Researcher: The target is an MD-2-related lipid-recognition domain-containing protein from Noctuidae, possibly a single domain of it: MEVIPERANVTFVNPQYTTNLTINIRRYSRRSRYYINLMGTTRQMWNNNITVDIEINQYLHNEYRPSFITHHYKFCDLVNKDPFIGGAIRNAGVVCPLPAGYHGIMNITAPTEHFPNVFPFEKGRLDFVVSLTNTNEVICKLYVEVRFKQK

The starting design is a 68-residue minibinder: DEDEELEEIKALGEFLKWLFSGSGVPLDFEFDEKTNKFKFSVEELEQESLKKLLKQFRELVEKWNKKQ

Computed backbone of the complex, before any changes:
């Protein structure tokens, strides 16, 4: 199965914690896969003081609808232990702890070795909420819409 | 090829295990090397598309296990 990003946007930024947060989808040649690039400045070190919540939404009846499938990670657990989303960002060079400052997480793509060749969902949307673990204060929100293509 | 089928069932089962891991829906998936058979169980869901996915996977596992 190939996971193809179609749209990605940052929907919320709290400037006390992150600035200049941008996400784009890029193809480097006519035959290459699509990559996600995520850039921004973090004002503090990220370790398990940061929580990432992921809501998986299914495309049904011309809209994205909640599937009630959610994932809750502390940041280091996501980066180090998760084979799918964690694997993608780890392969793009993300480490934990993530120091404060500018970060360009370039060329994020799905790790193909863990993905099945057949999957019945045609389209999905991942909604990410990044927050402080201790206070639940939201730092940023973004989404990625994806299409699943059988190889 | 039997090895390709086995790898595909393993990959799909591990992906489903990951997909549902945070939802509170108990899903068990294991491969027994001694018997060359899978163990798969999941609680019933309300969502139709997810029910279809799990039903199709259960049938795939059952067909494999019968051949062993």
């Amino acid at each position: 199965m190939e996971v193809i990003p179609e749209r990605a946007n940052v929907t919320f930024v709290n400037p006390q914690y992150t600035t200049n947060l941008t996400i784009n989808i890029r193809r480097y040649s006519r035959r290459s896969r699509y990559y996600i690039n995520l850039m921004g400045t973090t004002r503090q070190m990220w370790n398990n003081n940061i929580t990432v919540d992921i809501e998986i939404n299914q495309y049904l009846h011309n809209e994205y609808r909640p599937s009630f499938i959610t994932h809750h990670y502390k940041f280091c657990d996501l980066v180090n232990k998760d084979p799918f989303i964690g694997g993608a960002i780890r392969n793009a060079g993300v480490v934990c702890p993530l120091p404060a400052g500018y970060h360009g997480i370039m060329n994020i793509t799905a790790p193909t070795e863990h993905f099945p060749n057949v999957f019945p969902f045609e389209k999905g949307r991942l909604d990410f909420v990044v927050s402080l673990t201790n206070t639940n204060e939201v730092i940023c929100k973004l989404y990625v819409e994806v299409r699943f293509k059988q190889k | 090829d039997e090895d390709e089928e086995l790898e595909e069932i393993k990959a799909l089962g591990e992906f489903l295990k990951w997909l549902f891991s945070g939802s509170g829906v108990p899903l068990d998936f294991e491969f027994d090397e001694k018997t060359n058979k899978f163990k798969f169980s999941v609680e019933e869901l309300e969502q139709e598309s997810l029910k279809k996915l799990l039903k199709q996977f259960r049938e795939l596992v059952e067909k494999w296990n019968k051949k062993q």

Where does it sit?

Modeller: Its helices cover a largely hydrophobic surface that includes target strand residues Ile56, Ile69 and His71, helical Phe84 and Ile85, and the loop from Glu113 to Phe121. All structures and binding effects here come from computation, with nothing measured. Each round edits the binder and is compared with the baseline, the best design so far.

Researcher: Round one is p.Ser49Met/p.Leu60Met, in helix 2. Ser49 hydrogen-bonds to target Gln58, while Leu60 has no steady contact. What happens?

Modeller: Predicted binding is about the same, so the baseline stays. Met49 packs against target Gln58 and Phe121, but binder Leu50 loses Phe121, and Met60 makes no lasting contact. The gains and losses may cancel.

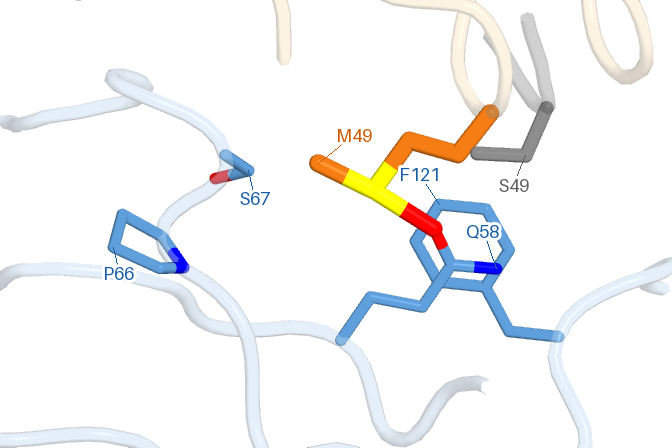
The p.Ser49Met edit near target Gln58, Ser67 and Phe121, with the old side chain gray, the new one orange and target residues blue. The close-ups each come from a single predicted structure, whose polar contacts are dashed; a bond that most other predictions lack is treated as absent in the text.

Researcher: What about p.Glu8Asp/p.Leu12Ile in helix 1? Glu8 hydrogen-bonds to target Asn117 and the Val118 backbone, and Leu12 rests on target Pro116.

Modeller: The model sees little difference, and neither edit is kept. Ile12 still meets Pro116, while the shorter Asp8 loses the hydrogen bonds, which suggests they contribute little.

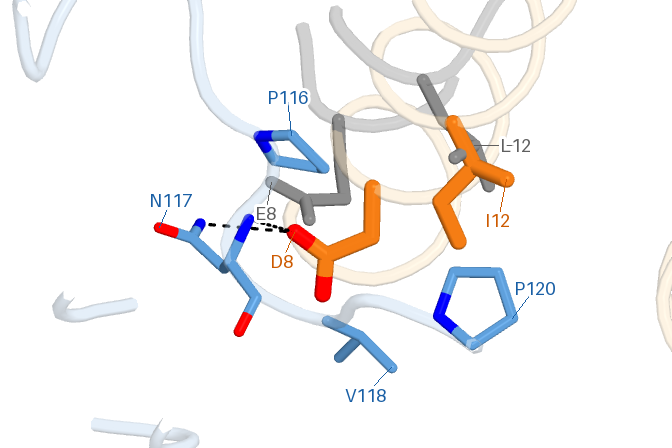
The p.Glu8Asp/p.Leu12Ile edits beside target Pro116, Asn117 and Val118.

Researcher: Next is p.Trp18Lys/p.Ser49Asn. Trp18, in helix 1, packs against target Ile56, His71, Phe84 and Ile85, bonding to Asp82 and, through its backbone, to His71. Ser49 bonds to Gln58.

Modeller: This is a poorer predicted binder, with no reliable placement on the target. Lysine could pair with Asp82, but probably cannot replace a broad ring among hydrophobic neighbours. Asn49 may also contribute.

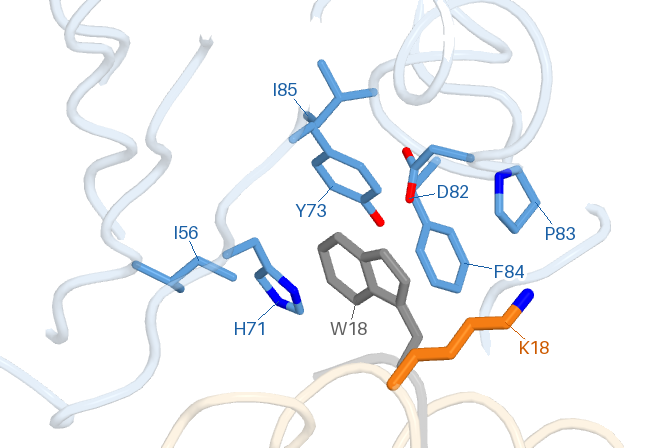
The p.Trp18Lys edit among target Ile56, His71, Asp82 and Phe84.

Researcher: And p.Trp18Ile/p.Gln47Glu? Trp18 has those same contacts, and Gln47, in a loop, grazes target Ser67.

Modeller: That pair is expected to be a much weaker binder, and its position is uncertain. Isoleucine is hydrophobic but lacks tryptophan's flat surface and hydrogen-bond donor, so greasiness alone may not suffice. The new charge at 47 could matter too.

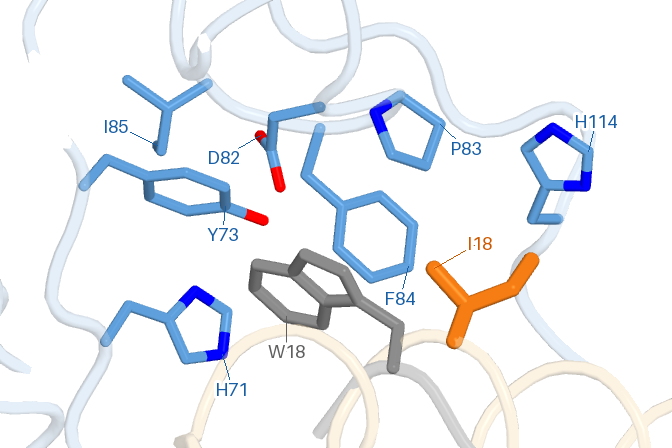
The p.Trp18Ile edit near target His71, Asp82, Phe84 and Ile85.

Researcher: Round five brings p.Glu7Gln/p.Leu53Ala/p.Gln56His. Glu7, in helix 1, has no steady partner. In helix 2, Leu53 packs on target Pro120, which Gln56 only brushes.

Modeller: Together they are predicted to stabilize the complex, and they enter the baseline. Ala53 meets target Phe119 and Pro120, and His56 lies against Val118 and Pro120, while Gln7 stays free. Binder Lys52 also reaches Pro120, and Gly22 forms a backbone hydrogen bond with target Thr70. A smaller residue at 53 may let the helix settle closer, though no edit is tested alone.

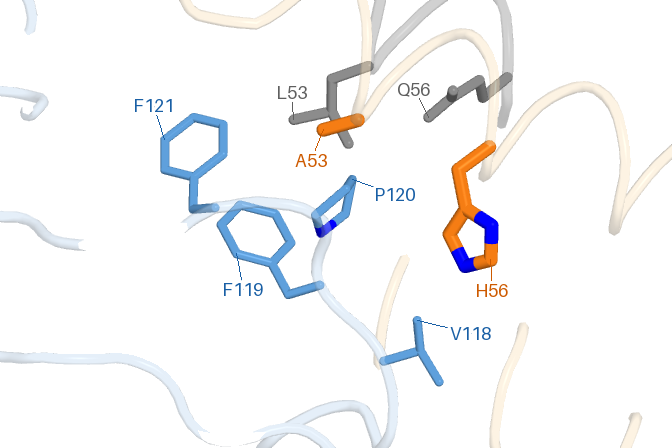
The p.Leu53Ala/p.Gln56His edits along target Val118, Phe119, Pro120 and Phe121.

Researcher: How does p.Leu19Gln/p.Leu50Ile fare? Leu19, in helix 1, now touches target Phe119, and Leu50, in helix 2, touches Ile69 and Phe121.

Modeller: It is far less likely to bind, by the model, which finds no convincing arrangement. Glutamine brings a polar amide to a hydrophobic patch, and isoleucine branches near the backbone. Either could spoil the fit.

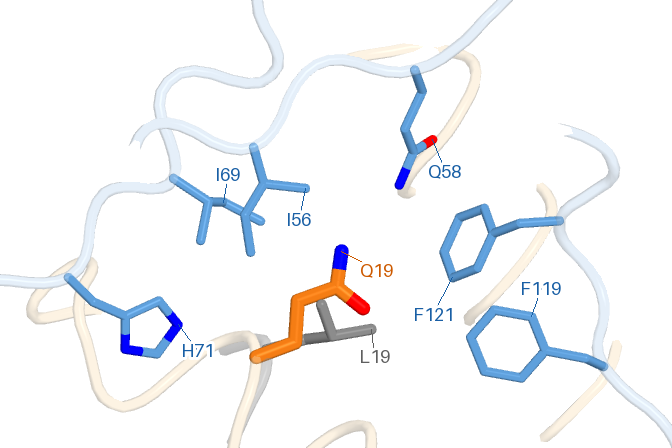
The p.Leu19Gln edit near target Ile69, His71, Phe119 and Phe121.

Researcher: Take p.Glu8His/p.Leu19Tyr/p.Lys52Trp. Glu8 contacts target Pro116 and bonds to Asn117 and Val118, Leu19 meets Phe119, and Lys52, in helix 2, lies on Pro120.

Modeller: The prediction is a much weaker binder, without a dependable pose. The rings may crowd the interface. Like glutamine, tyrosine also puts a polar group at 19, but the cause cannot be narrowed to one position.

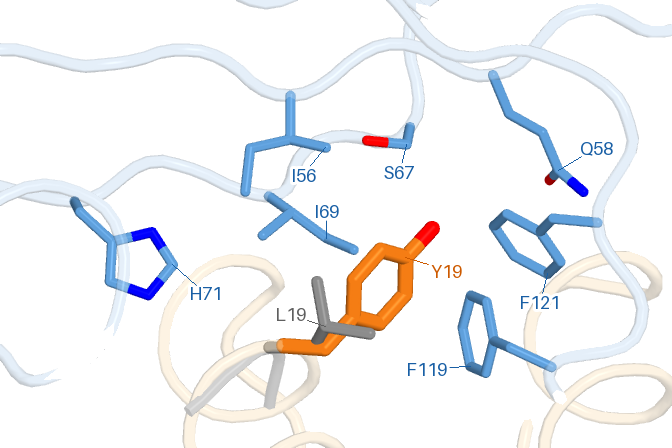
The p.Leu19Tyr edit, overlaid on the baseline's pose, near target Ile69, His71 and Phe119.

Researcher: Round eight is p.Glu14Lys/p.Ser23Ala, in helix 1. Glu14 skims target Phe84, and Ser23 skims Phe68 and Ile69.

Modeller: This is a better predicted binder and becomes the baseline. Both positions still touch only lightly. Elsewhere, binder Leu16 gains target Phe119, and Leu19 gains Phe121 as Leu50 loses it. The contacts offer no clear explanation, though alanine favors helices and lysine may suit the region around target Asp82.

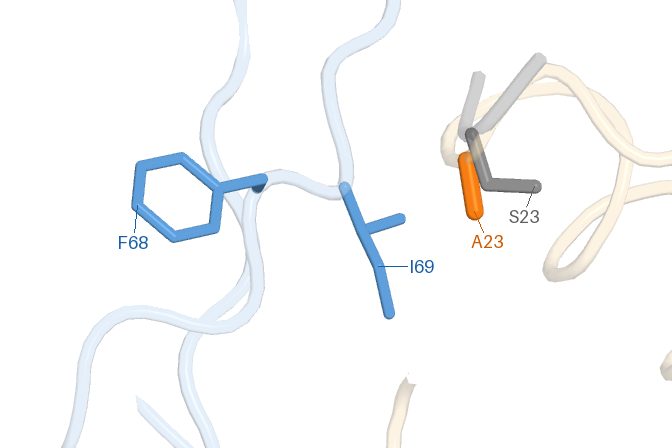
The p.Ser23Ala edit beside target Phe68 and Ile69.

Researcher: What of p.Ser49Ala/p.Ala53Phe? Ser49 bonds to target Gln58 and touches Phe121, while Ala53 sits lightly against Phe119, Pro120 and Phe121.

Modeller: They are predicted to destabilize the complex greatly, leaving no trustworthy placement. Phenylalanine may be too large for the space at 53. Alanine also removes the hydroxyl at 49, although that bond seemed replaceable in round one.

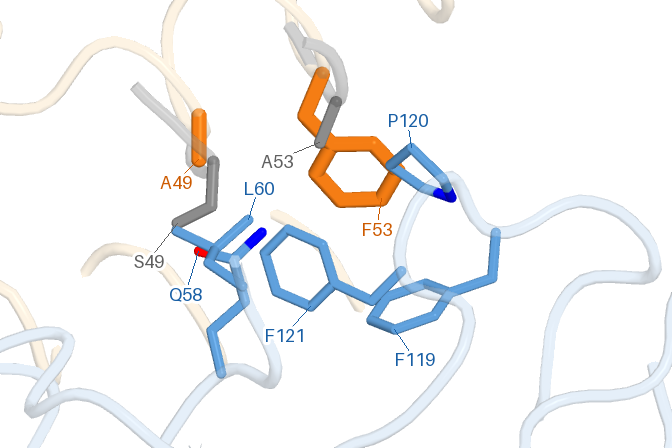
The p.Ser49Ala/p.Ala53Phe edits facing target Gln58, Phe119, Pro120 and Phe121.

Researcher: Then comes p.Gln47Asn/p.Ser49Met. Gln47 now bonds to the backbone of target Ser67, and Ser49 still contacts Gln58 and Phe121.

Modeller: The variant is expected to be a stronger binder, so both edits carry forward. Asn47 keeps the backbone bond, and Met49 spreads over target Gln58, Ser67 and Phe121. Binder Gln7 and Ala11 gain target His114, Ala11 also gains Phe115, and Glu8 releases Asn117. Met49 brought no net gain in round one, so any benefit may depend on Asn47 or the intervening edits.

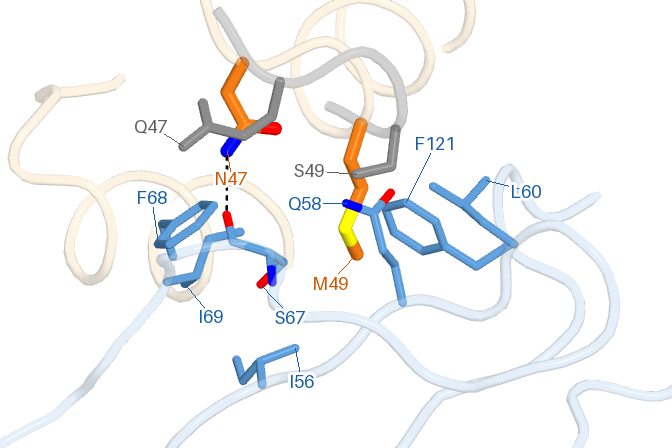
The p.Gln47Asn/p.Ser49Met edits near target Gln58, Ser67 and Phe121.

Researcher: Round eleven is p.Leu12Phe/p.Ser41Glu. Leu12 now packs on target Pro116, Phe119 and Pro120. Ser41, in strand 2, has no regular target contact.

Modeller: By the model, this one is more likely to bind, and it takes over as baseline. Phe12 keeps the same partners, and its ring plausibly covers the prolines and phenylalanine better, though Glu41 could help indirectly without touching the target. Binder Met49 gains target Ile56, and Lys52 packs on Pro120 and Phe121, while Leu19 loses Phe121 and Ala53 loses Pro120.

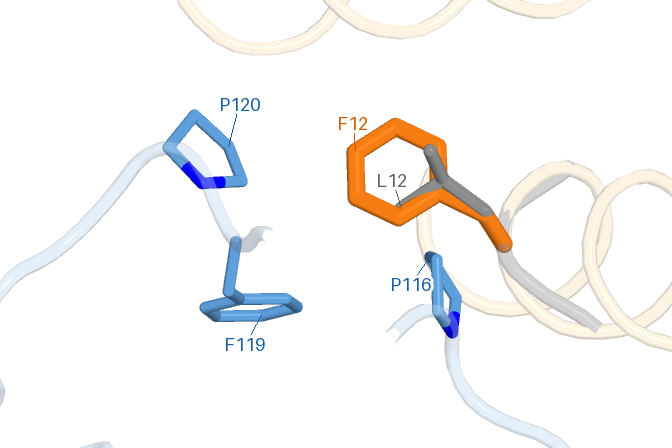
The p.Leu12Phe edit against target Pro116, Phe119 and Pro120.

Researcher: How about p.Ala11Gly/p.Leu60Glu? Ala11, in helix 1, rests against target His114 and Phe115, and Leu60 just reaches Pro116.

Modeller: The baseline holds, as this is a poorer predicted binder. Gly11 hardly touches its partners, and Glu60 has no steady contact. Binder Glu8 gains target Phe115, but Gln7 loses its bond to His114, Phe15 loses Phe121, and Trp18 loses Pro83. Glycine may both remove useful packing and loosen the helix.

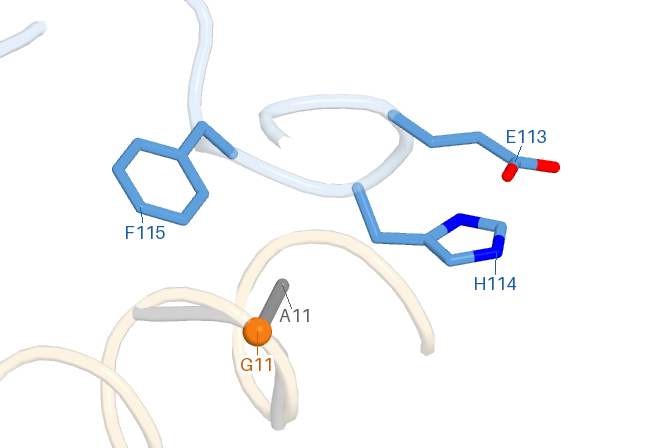
The p.Ala11Gly edit beside target Glu113, His114 and Phe115.

Researcher: Consider p.Glu8Tyr/p.Asn47Leu/p.Leu50Pro. Glu8 lies on target Pro116, Asn47 bonds to the Ser67 backbone, and Leu50 packs on Ile69.

Modeller: Expect a much weaker binder. Tyr8 contacts target His114, Phe115 and Pro116, and binder Trp18 gains a bond to Tyr73, but Gln7 loses His114 and Ala11 loses Phe115. Leu47 cannot make the side-chain hydrogen bond. Pro50 still meets Ile69, yet may distort helix 2. Added contacts need not mean a better fit.

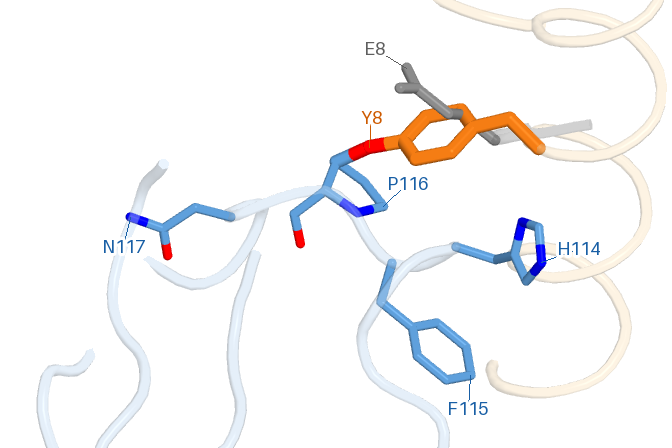
The p.Glu8Tyr edit near target His114, Phe115 and Pro116.

Researcher: Round fourteen is p.Glu8Asp/p.Lys52Glu/p.His56Ile. Glu8 touches target Pro116. Lys52 packs on Pro120 and Phe121, and His56 on Val118 and Pro120. They bond to the backbones of Pro120 and Val118, respectively.

Modeller: These edits are predicted to destabilize the complex sharply. Asp8 grazes Pro116, Glu52 disengages, and Ile56 keeps only Pro120. Binder Gln7 also loses target His114, and Met49 loses target Ile56. Asp8 was tolerated earlier, so the likelier cause lies at 52 and 56, where neither new side chain can donate a hydrogen bond to a backbone carbonyl.

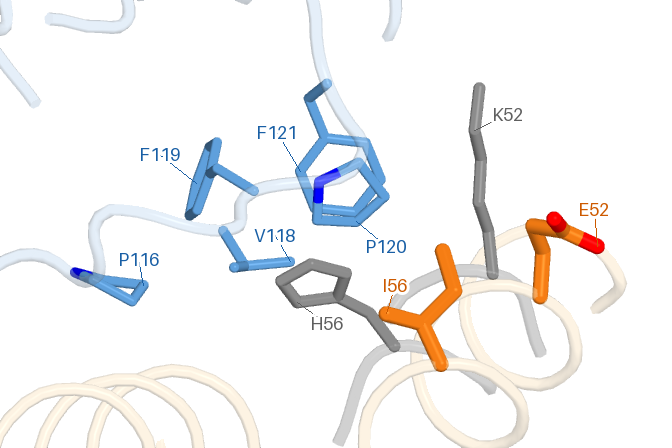
The p.Lys52Glu/p.His56Ile edits along target Val118, Pro120 and Phe121.

Researcher: And p.Trp18Arg/p.Ala23Leu/p.Ala53Leu? Trp18 retains its original partners plus target Pro83, Ala23 brushes Ile69, and Ala53 packs on Phe121.

Modeller: The result is a far poorer predicted binder that the model cannot place securely. Arginine, like lysine and isoleucine, probably cannot reproduce the tryptophan ring's fit. The leucines may add crowding, although the starting design accommodates Leu53.

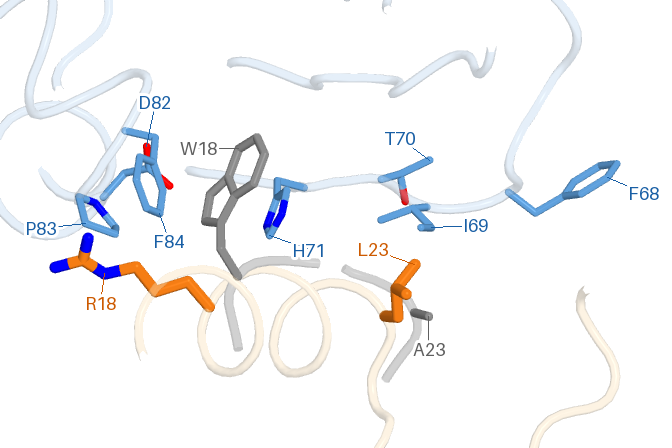
The p.Trp18Arg/p.Ala23Leu edits, overlaid on the baseline's pose, near target Ile69, His71, Asp82 and Phe84.

Researcher: What does p.Glu5Met/p.Phe40Leu do? Neither Glu5 in helix 1 nor Phe40 in strand 2 has a steady target contact.

Modeller: Predicted binding is essentially unchanged, and the baseline stays. The replacements make no lasting contact either, which likely explains it.

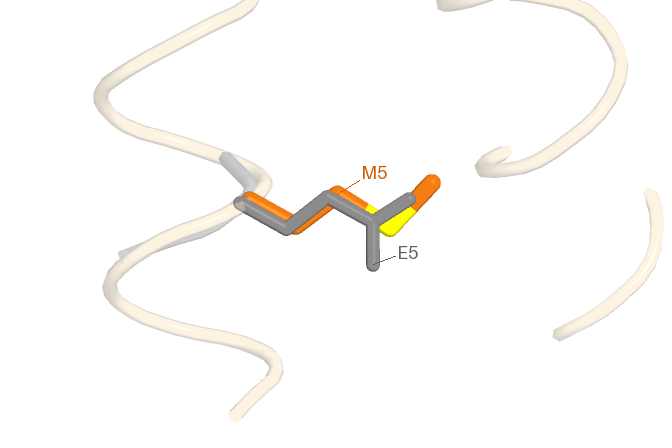
The p.Glu5Met edit, with no target residue close enough to be drawn.

Researcher: Which design comes out best overall?

Modeller: The one from round eleven, which carries p.Glu7Gln/p.Leu12Phe/p.Glu14Lys/p.Ser23Ala/p.Ser41Glu/p.Gln47Asn/p.Ser49Met/p.Leu53Ala/p.Gln56His. It is expected to be a much stronger binder than the start, with a confidently modelled interface.

Its sequence is: DEDEELQEIKAFGKFLKWLFSGAGVPLDFEFDEKTNKFKFEVEELENEMLKKALKHFRELVEKWNKKQ

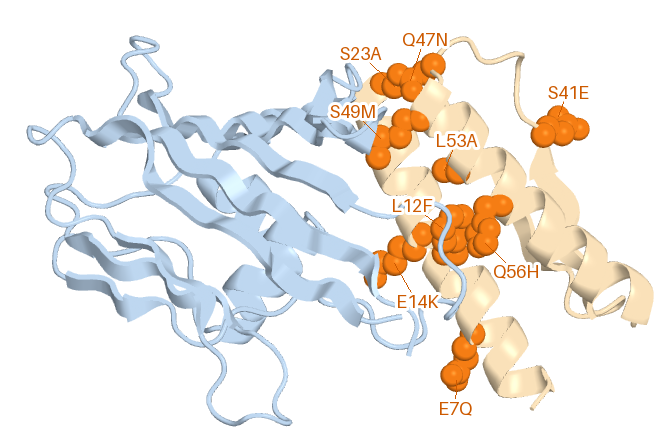
The whole final complex, with the target pale blue, the binder pale orange and side chains that differ from the start as orange spheres.

Researcher: So what does this target want from a binder?

Modeller: The predictions favor an aromatic face on helix 1. Binder Trp18 packs among target Ile56, His71, Phe84 and Ile85 while bonding to Asp82, Phe15 spans Phe84 and the Phe115 to Phe121 loop, and Phe12 covers Pro116, Phe119 and Pro120. Flexible hydrophobic side chains suit binder positions 19, 49 and 50, and small alanines suit 11, 23 and 53.

Around that packing, they favor hydrogen bonds from binder Gln7 to target His114, and from Gly22, Asn47, Lys52 and His56 to the backbones of target Thr70, Ser67, Pro120 and Val118, respectively.

They disfavor replacing Trp18, polar groups at 19, bulk at 53, glycine at 11, proline at 50, and losing the donors at 52 and 56. Because the edits come in groups, each of these preferences remains an inference.